Editing a minibinder against a Bacillota mRNA interferase

The target was an mRNA interferase from Bacillota, a type of bacterial toxin that cleaves RNA.

Target sequence, possibly one domain of the protein: MFPKRGELWWANLGQGSGSEQQGTRPVLIIQNNVGNRFSTTTIVAAITDADKKPIPTHVQLGNDNGLPNSSTVMLEQIRTIDKERLESKIGDLSQTDMRLISKAIRISVGLVDDW

Starting design, a 94-residue minibinder: HKFTDEETQQRKKETEEIINALEKRPNPKLIRKTIKLVKVIIKKIENPAFTLIAKLSLEDLEALLAKAEAQGASDDGNKEAEKKFDKLEKKVNQ

Folding the sequences together gives this model.
């Protein structure tokens, strides 16, 4: 069994630099499923429930995904983590939200150079 | 009236919901209407940093239209997309 792209998970991100990076935080799996199956690592995007001024790389999530609070995925804050840091699955994003996620990823990593 | 950043976020999600419905059951007439509506949305976006995602949606719609026409898709049906389109059109035309 392996984490799949579009799944929300509780992940233990360990101790961060500075304060307040302890404990388990929600993340969105964004890596392709070949990588998710065969690599020891995956690629995730950070999630926040804080009110933030929207930017083009943010995606406000809908409600029926298992998160306890209204939440935003931040595609400018992506990182690679060891799959062992994933603790438990929260839920799945809708197809509509994943379309927005995919567009935000393309913007964030510079794959859209015509405008 | 221009859309604020928060209104633009809502229009973005509403647009993707229509595209998702149209991918399930393409309706070339409705795809063309949606393309026209998204072009209006782009002109109403106050903050130009947000136009990029709308342009990506426009590209998706244009590709979907070309595919639907090549496959001979009908202009009938897709009540889900029609309802979503009508709701969005009212917001854009306010």
């Amino acid at each position: 069994m392996f984490p799949k792209r579009g799944e929300l998970w509780w992940a233990n991100l360990g101790q961060g630099s500075g304060s307040e990076q302890q404990g388990t935080r929600p993340v969105l799996i964004i890596q392709n499923n070949v990588g998710n199956r065969f690599s020891t690592t995956t690629i995730v995007a950070a999630i926040t429930d804080a009110d933030k001024k929207p930017i083009p790389t943010h995606v406000q999530l809908g409600n029926d995904n298992g998160l306890p609070n209204s939440s935003t995925v931040m595609l400018e804050q992506i990182r690679t983590i060891d799959k062992e840091r994933l603790e438990s699955k929260i839920g799945d994003l809708s197809q509509t939200d994943m379309r927005l996620i995919s567009k935000a990823i393309r913007i964030s990593v510079g794959l859209v150079d015509d405008w | 009236h221009k859309f604020t950043d928060e209104e633009t976020q809502q229009r973005k999600k509403e647009t993707e919901e229509i595209i998702n419905a149209l991918e399930k059951r393409p309706n070339p007439k409705l795809i063309r209407k949606t393309i026209k509506l998204v072009k209006v949305i782009i002109k109403k976006i106050e903050n130009p940093a947000f136009t990029l995602i709308a342009k990506l949606s426009l590209e998706d719609l244009e590709a979907l239209l070309a595919k639907a026409e090549a496959q001979g898709a009908s202009d009938d049906g897709n009540k889900e997309a029609e309802k979503k389109f009508d709701k969005l059109e009212k917001k854009v035309n306010q």

The site centred on a target helix carrying Q95, T96, D97, R99, L100, K103, R106 and I107, flanked by the P54–I55–P56 loop and the tail around V112. The binder met this mixed charged and nonpolar surface with its first and third helices. All structures, gains, losses and neutral effects described here were computational estimates rather than measurements.

1. The first mutant carried L56→F in helix 3, where the leucine lay against target K103, R106, I107 and V112. It was disfavored by the calculation, so the starting sequence remained the working design. No reliable binding arrangement emerged, but a rigid aromatic ring may have been too bulky for the space that leucine filled.

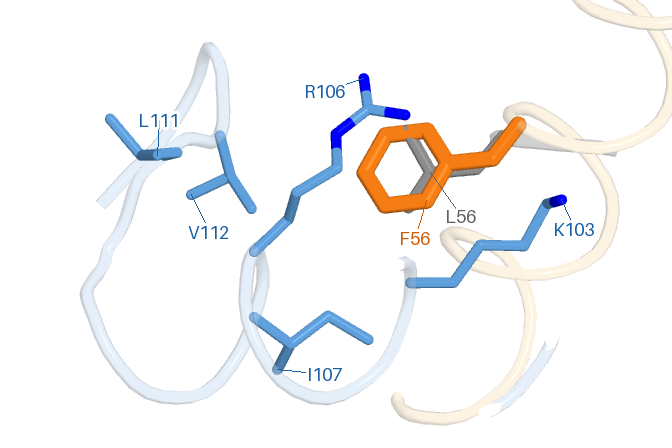
Binder edit L56→F, with the old side chain in gray, the new one in orange, and target K103, R106, I107 and V112 in blue. Only one of the repeated predictions is pictured each time, with dashes for its possible hydrogen bonds; only those that persist from model to model count as bonds in the text.

2. K13→N changed a helix 1 lysine that formed a salt bridge with target D97 and rested on L100. The modelled interaction got weaker, and the edit was dropped. The mutant could not be placed with confidence. Short, neutral asparagine probably supplied neither the charge pairing nor the packing of lysine's long stem.

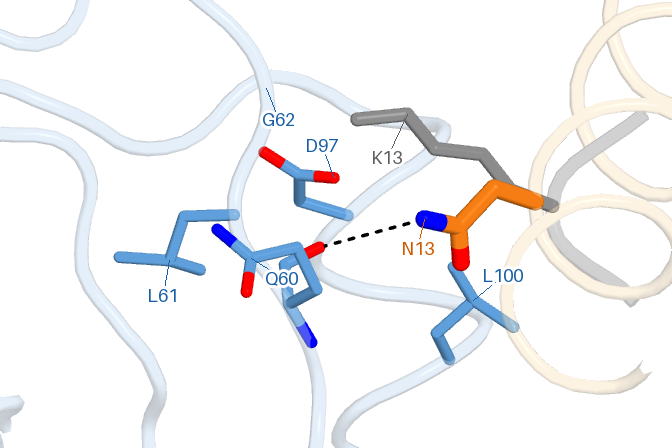
Binder edit K13→N near target Q60, D97 and L100.

3. This mutant combined K12→Q, I19→R, F50→L and S57→N. Binder K12 had touched target L100, I19 had leaned on R99, F50 had covered P54, I55 and P56, and S57 had grazed K103. The result was expected to be a weaker binder and was set aside. Its geometry was uncertain. A positive charge beside R99 and reduced cover for the prolines were both plausible causes, though neither was isolated here.

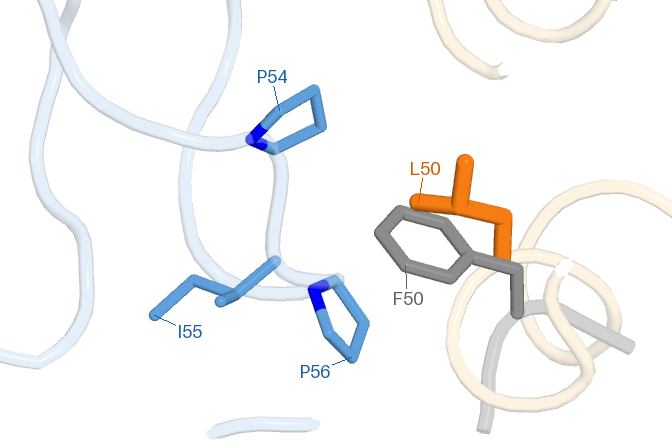
Binder edit F50→L beside target P54, I55 and P56.

4. Helix 3 received F50→V, L52→Y, L56→K and E59→W together. Binder F50 had sat on the target's proline loop, both leucines had met I107 and V112, L56 had also reached K103 and R106, and E59 had brushed R106. The calculation disfavored the set, and none was kept. With no dependable pose, the cause stayed open, although much of the nonpolar face had been altered and a lysine introduced near basic target residues.

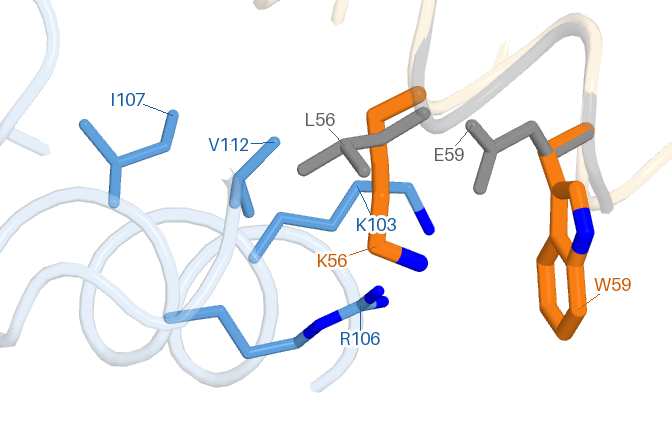
Binder edits E59→W and L56→K, laid onto the earlier design's pose, with target K103, R106, I107 and V112.

5. Next came K13→T, E17→S, I53→F and S57→D. Binder K13 had engaged target D97 and L100, E17 had lain against T96, and I53 and, marginally, S57 had touched K103. The modelled interaction was about unchanged, and the working design stayed as it was. T13 kept L100 but lost the salt bridge, and S17 hardly reached T96. Meanwhile F53 spread over target L100, K103, A104 and I107, and D57 paired with K103. Gains on helix 3 may have offset losses on helix 1.

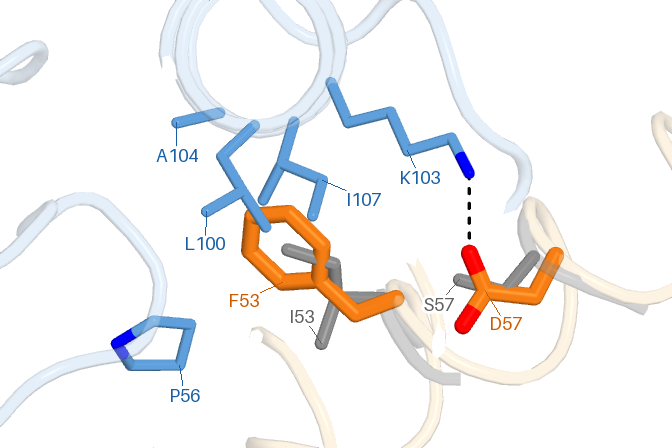
Binder edits I53→F and S57→D with target L100, K103, A104 and I107.

6. E6→D, E16→V, N20→M and E23→K all fell on helix 1. Binder E6 had contacted target P54, E16 had formed salt bridges with R99 and K103, N20 had hydrogen-bonded to Q95, and E23 had paired with R99. A weaker binder was expected, and the edits were discarded. The complex was too uncertain to read, but removing acids that faced the target's basic residues, and reversing the charge of one, probably spoiled the electrostatic match.

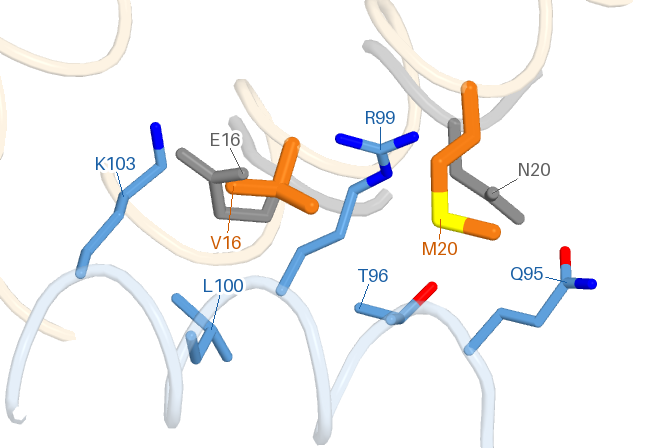
Binder edits E16→V and N20→M near target Q95, R99, L100 and K103.

7. A49→T changed a helix 3 alanine that only skimmed target P56. This mutant was disfavored by the calculation, and alanine stayed. No trustworthy placement was found, and so faint an original contact explained little. The branched threonine may have crowded the loop or suited the helix less well.

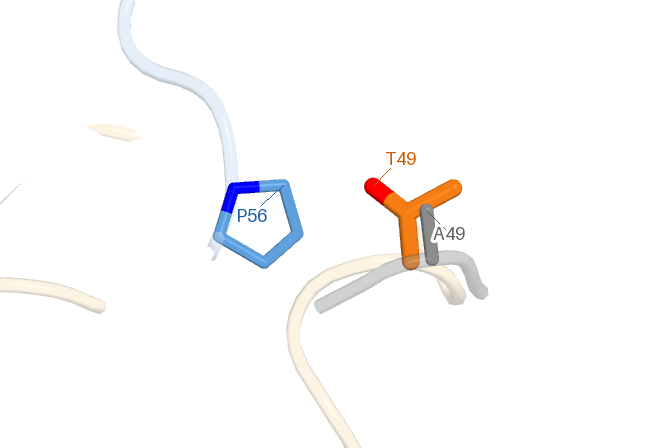
Binder edit A49→T next to target P56.

8. This mutant joined E6→L, K13→R, A49→G and S57→E. Binder E6 had rested on target P54 and K13 on D97 and L100, while A49 and S57 had just reached P56 and K103, respectively. The modelled interaction got stronger, and all four edits entered the working design. R13 kept lysine's contacts and added a hydrogen bond to the backbone of target Q60. E57 packed against K103, whereas L6 and G49 only grazed the proline loop. Elsewhere, binder D5 met P54, and I53 shifted from K103 to I107. Arginine's broad guanidinium group, able to serve several partners at once, offered an attractive explanation, but this mutant alone could not assign credit.

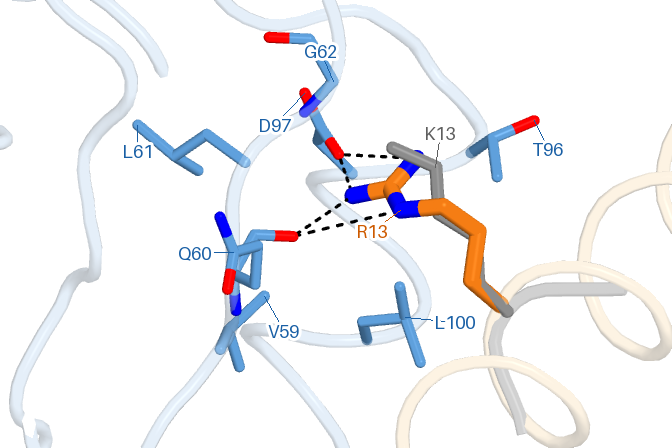
Binder edit K13→R with target Q60, D97 and L100.

9. D5→W, F50→K, I53→F and E59→H were then made together. Binder D5 had touched target P54, F50 had covered P54 through P56, I53 had met P56 and I107, and E59 had lightly contacted R106. The mutant was expected to be a weaker binder and was not retained. W5 still met P54, F53 lay on L100, K103 and I107, and H59 brushed D113. K50 traded the loop packing for a hydrogen bond to the P54 backbone. Binder D60 also swapped its R99 salt bridge for one with R106, and N20 left Q95 to replace I19 against R99. Losing the aromatic cover may have mattered, but too much moved to be sure.

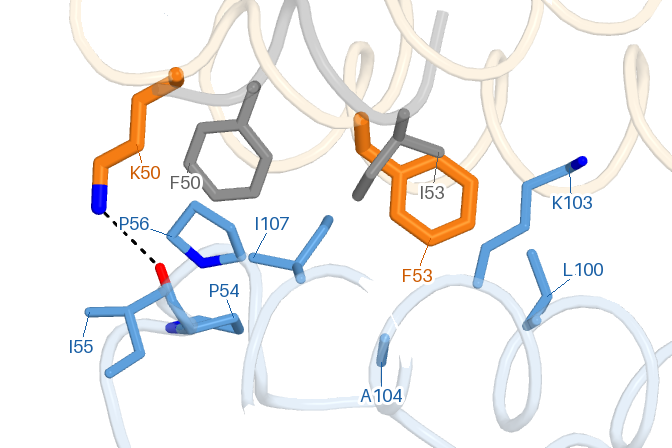
Binder edits I53→F and F50→K with target P54, P56, L100, K103 and I107.

10. Q9→A shortened a helix 1 glutamine that lay against target P54. The calculation favored it, and it joined the working design. A9 scarcely reached P54, and binder D5 lost its contact there too, so the contacts did not explain the gain. Alanine's strong preference for helices, or removal of a polar group beside the proline, might have helped.

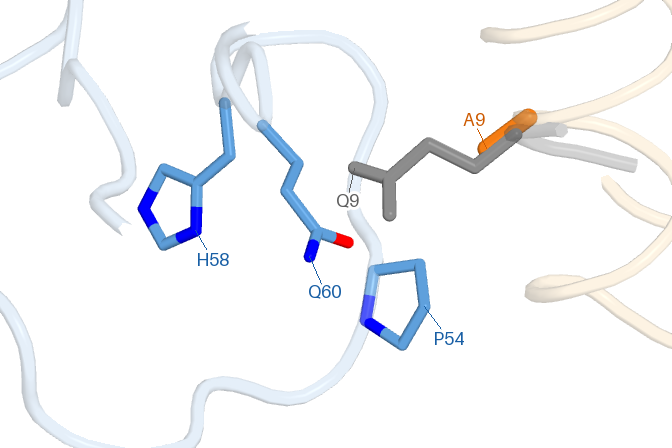
Binder edit Q9→A near target P54, H58 and Q60.

11. I19→R, now on its own, replaced the helix 1 isoleucine that leaned on target R99. The modelled interaction got much weaker, and isoleucine was kept. No convincing pose remained. Repulsion between the new arginine and R99 was the likely reason, and it could also have contributed in mutant 3.

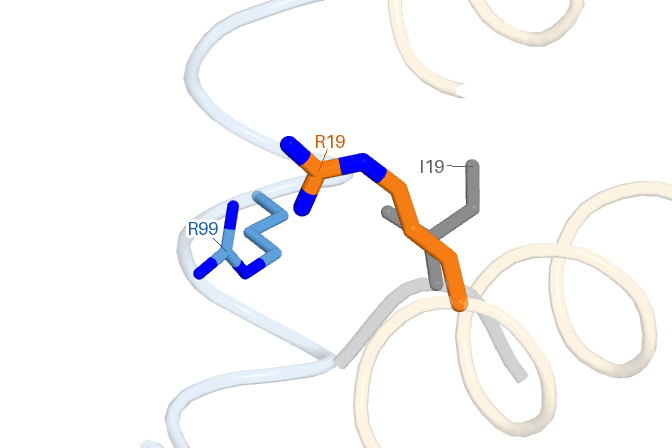
Binder edit I19→R beside target R99.

12. N20→V altered a helix 1 asparagine that, in the working design, packed against target Q95. This mutant was expected to be a stronger binder and was carried forward. V20 touched the same residue, so no new partner accounted for the gain. A compact nonpolar side chain may simply have fitted the glutamine's stem better, at a lower cost in shedding water.

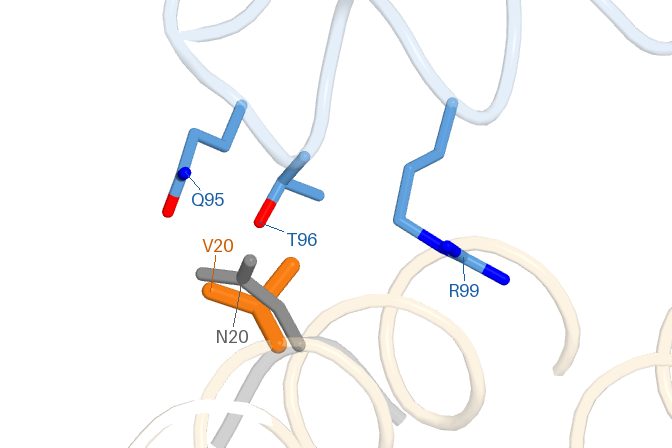
Binder edit N20→V with target Q95, T96 and R99.

13. E17→D took a methylene from the helix 1 glutamate resting on target T96. The calculation showed no real preference, and the working design kept glutamate. D17 preserved the packing and added a hydrogen bond to T96. That bond may have been worth little more than the bonds to water it replaced.

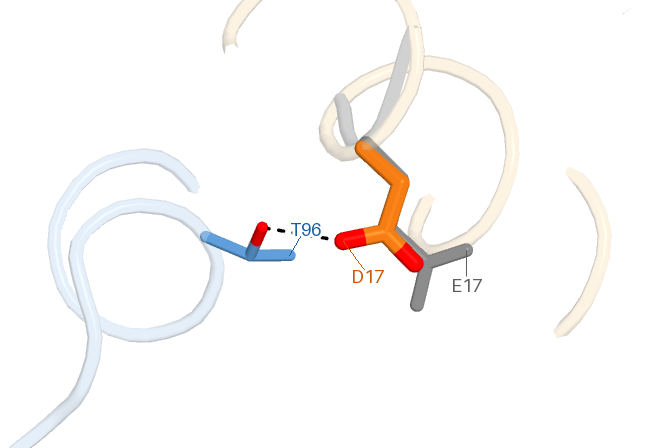
Binder edit E17→D next to target T96.

14. R13→Y replaced the arginine that bonded to the target's Q60 backbone, paired with D97 and lay on L100. The modelled interaction got weaker, so arginine stayed. Y13 packed against target G62, T96 and L100 but made neither polar link. Extra surface contact apparently could not repay that loss.

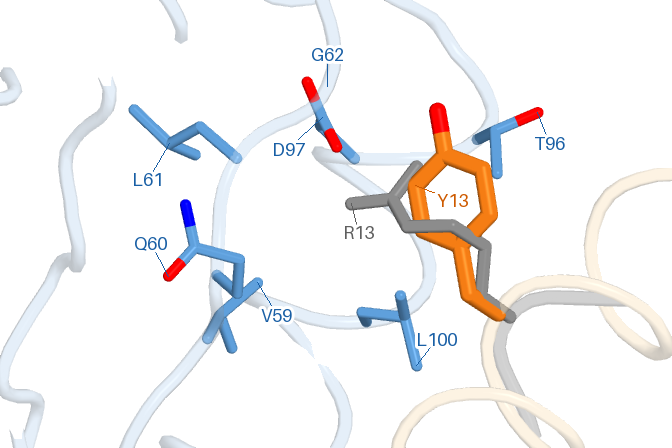
Binder edit R13→Y with target Q60, G62, T96, D97 and L100.

15. F50→W enlarged the helix 3 ring that covered target P54, I55 and P56. It was disfavored by the calculation and left out. W50 touched the same residues, but contacts shifted elsewhere. Binder K12 gained a hydrogen bond to the target's H58 backbone and packing on L100, and E16 settled against R99, while L6 lost P54 and I53 lost K103, contacts the working design had by then acquired. The larger indole may have nudged the binder into a poorer fit.

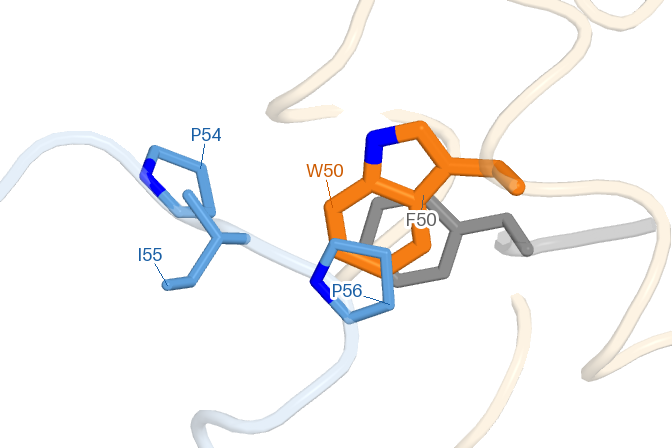
Binder edit F50→W beside target P54, I55 and P56.

16. R13→K restored the original lysine where arginine had engaged the target's Q60 backbone, D97 and L100. A much weaker binder was expected, and the edit was rejected. K13 kept D97 and L100 but lost the backbone hydrogen bond, while binder D5 regained P54. This single edit supported a role for arginine in mutant 8, probably through that bond. The contacts did not explain why lysine cost more than tyrosine, which had lost the salt bridge as well.

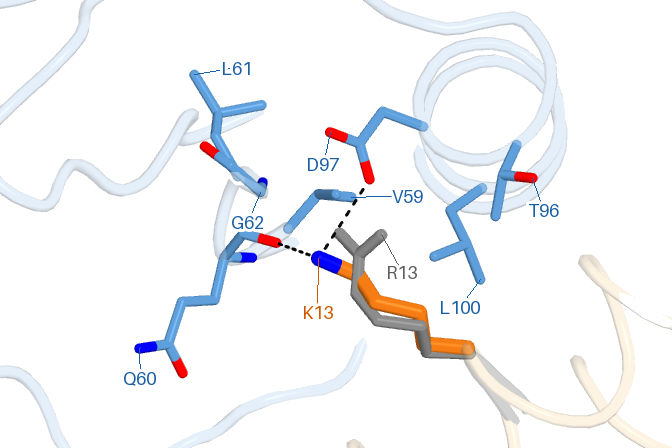
Binder edit R13→K with target Q60, D97 and L100.

The best design overall was mutant 12, which carried E6→L, Q9→A, K13→R, N20→V, A49→G and S57→E. It was expected to be a far stronger binder than the start, and its interface was predicted with confidence.

Final sequence: HKFTDLETAQRKRETEEIIVALEKRPNPKLIRKTIKLVKVIIKKIENPGFTLIAKLELEDLEALLAKAEAQGASDDGNKEAEKKFDKLEKKVNQ

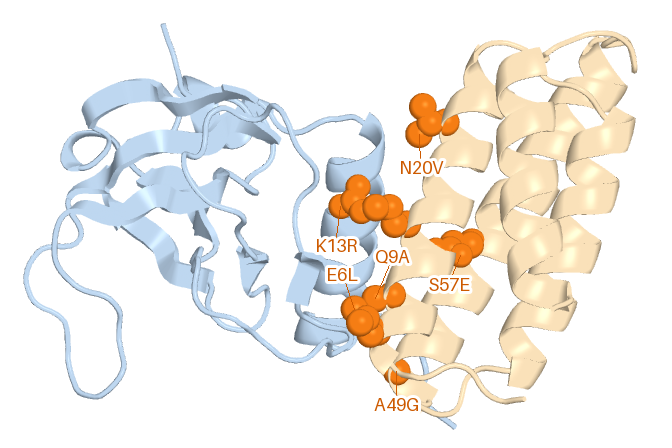
The whole final complex, with the target in pale blue, the binder in pale orange and side chains that differ from the start as orange spheres.

On binder helix 1, the predictions favored arginine at 13, linking target D97, L100 and the Q60 backbone, along with alanine at 9, isoleucine at 19 against R99 and valine at 20 against Q95. On helix 3, they favored phenylalanine at 50 over the target's proline loop and leucine at 56 near K103, R106 and V112, with binder L52 and I53 completing the nonpolar face. Binder E16, E23 and D60 paired with the target's R99 and K103 patch, although none was tested alone. The predictions argued against positive charge facing that patch, extra bulk at 49, 50 or 56, and giving up arginine at 13.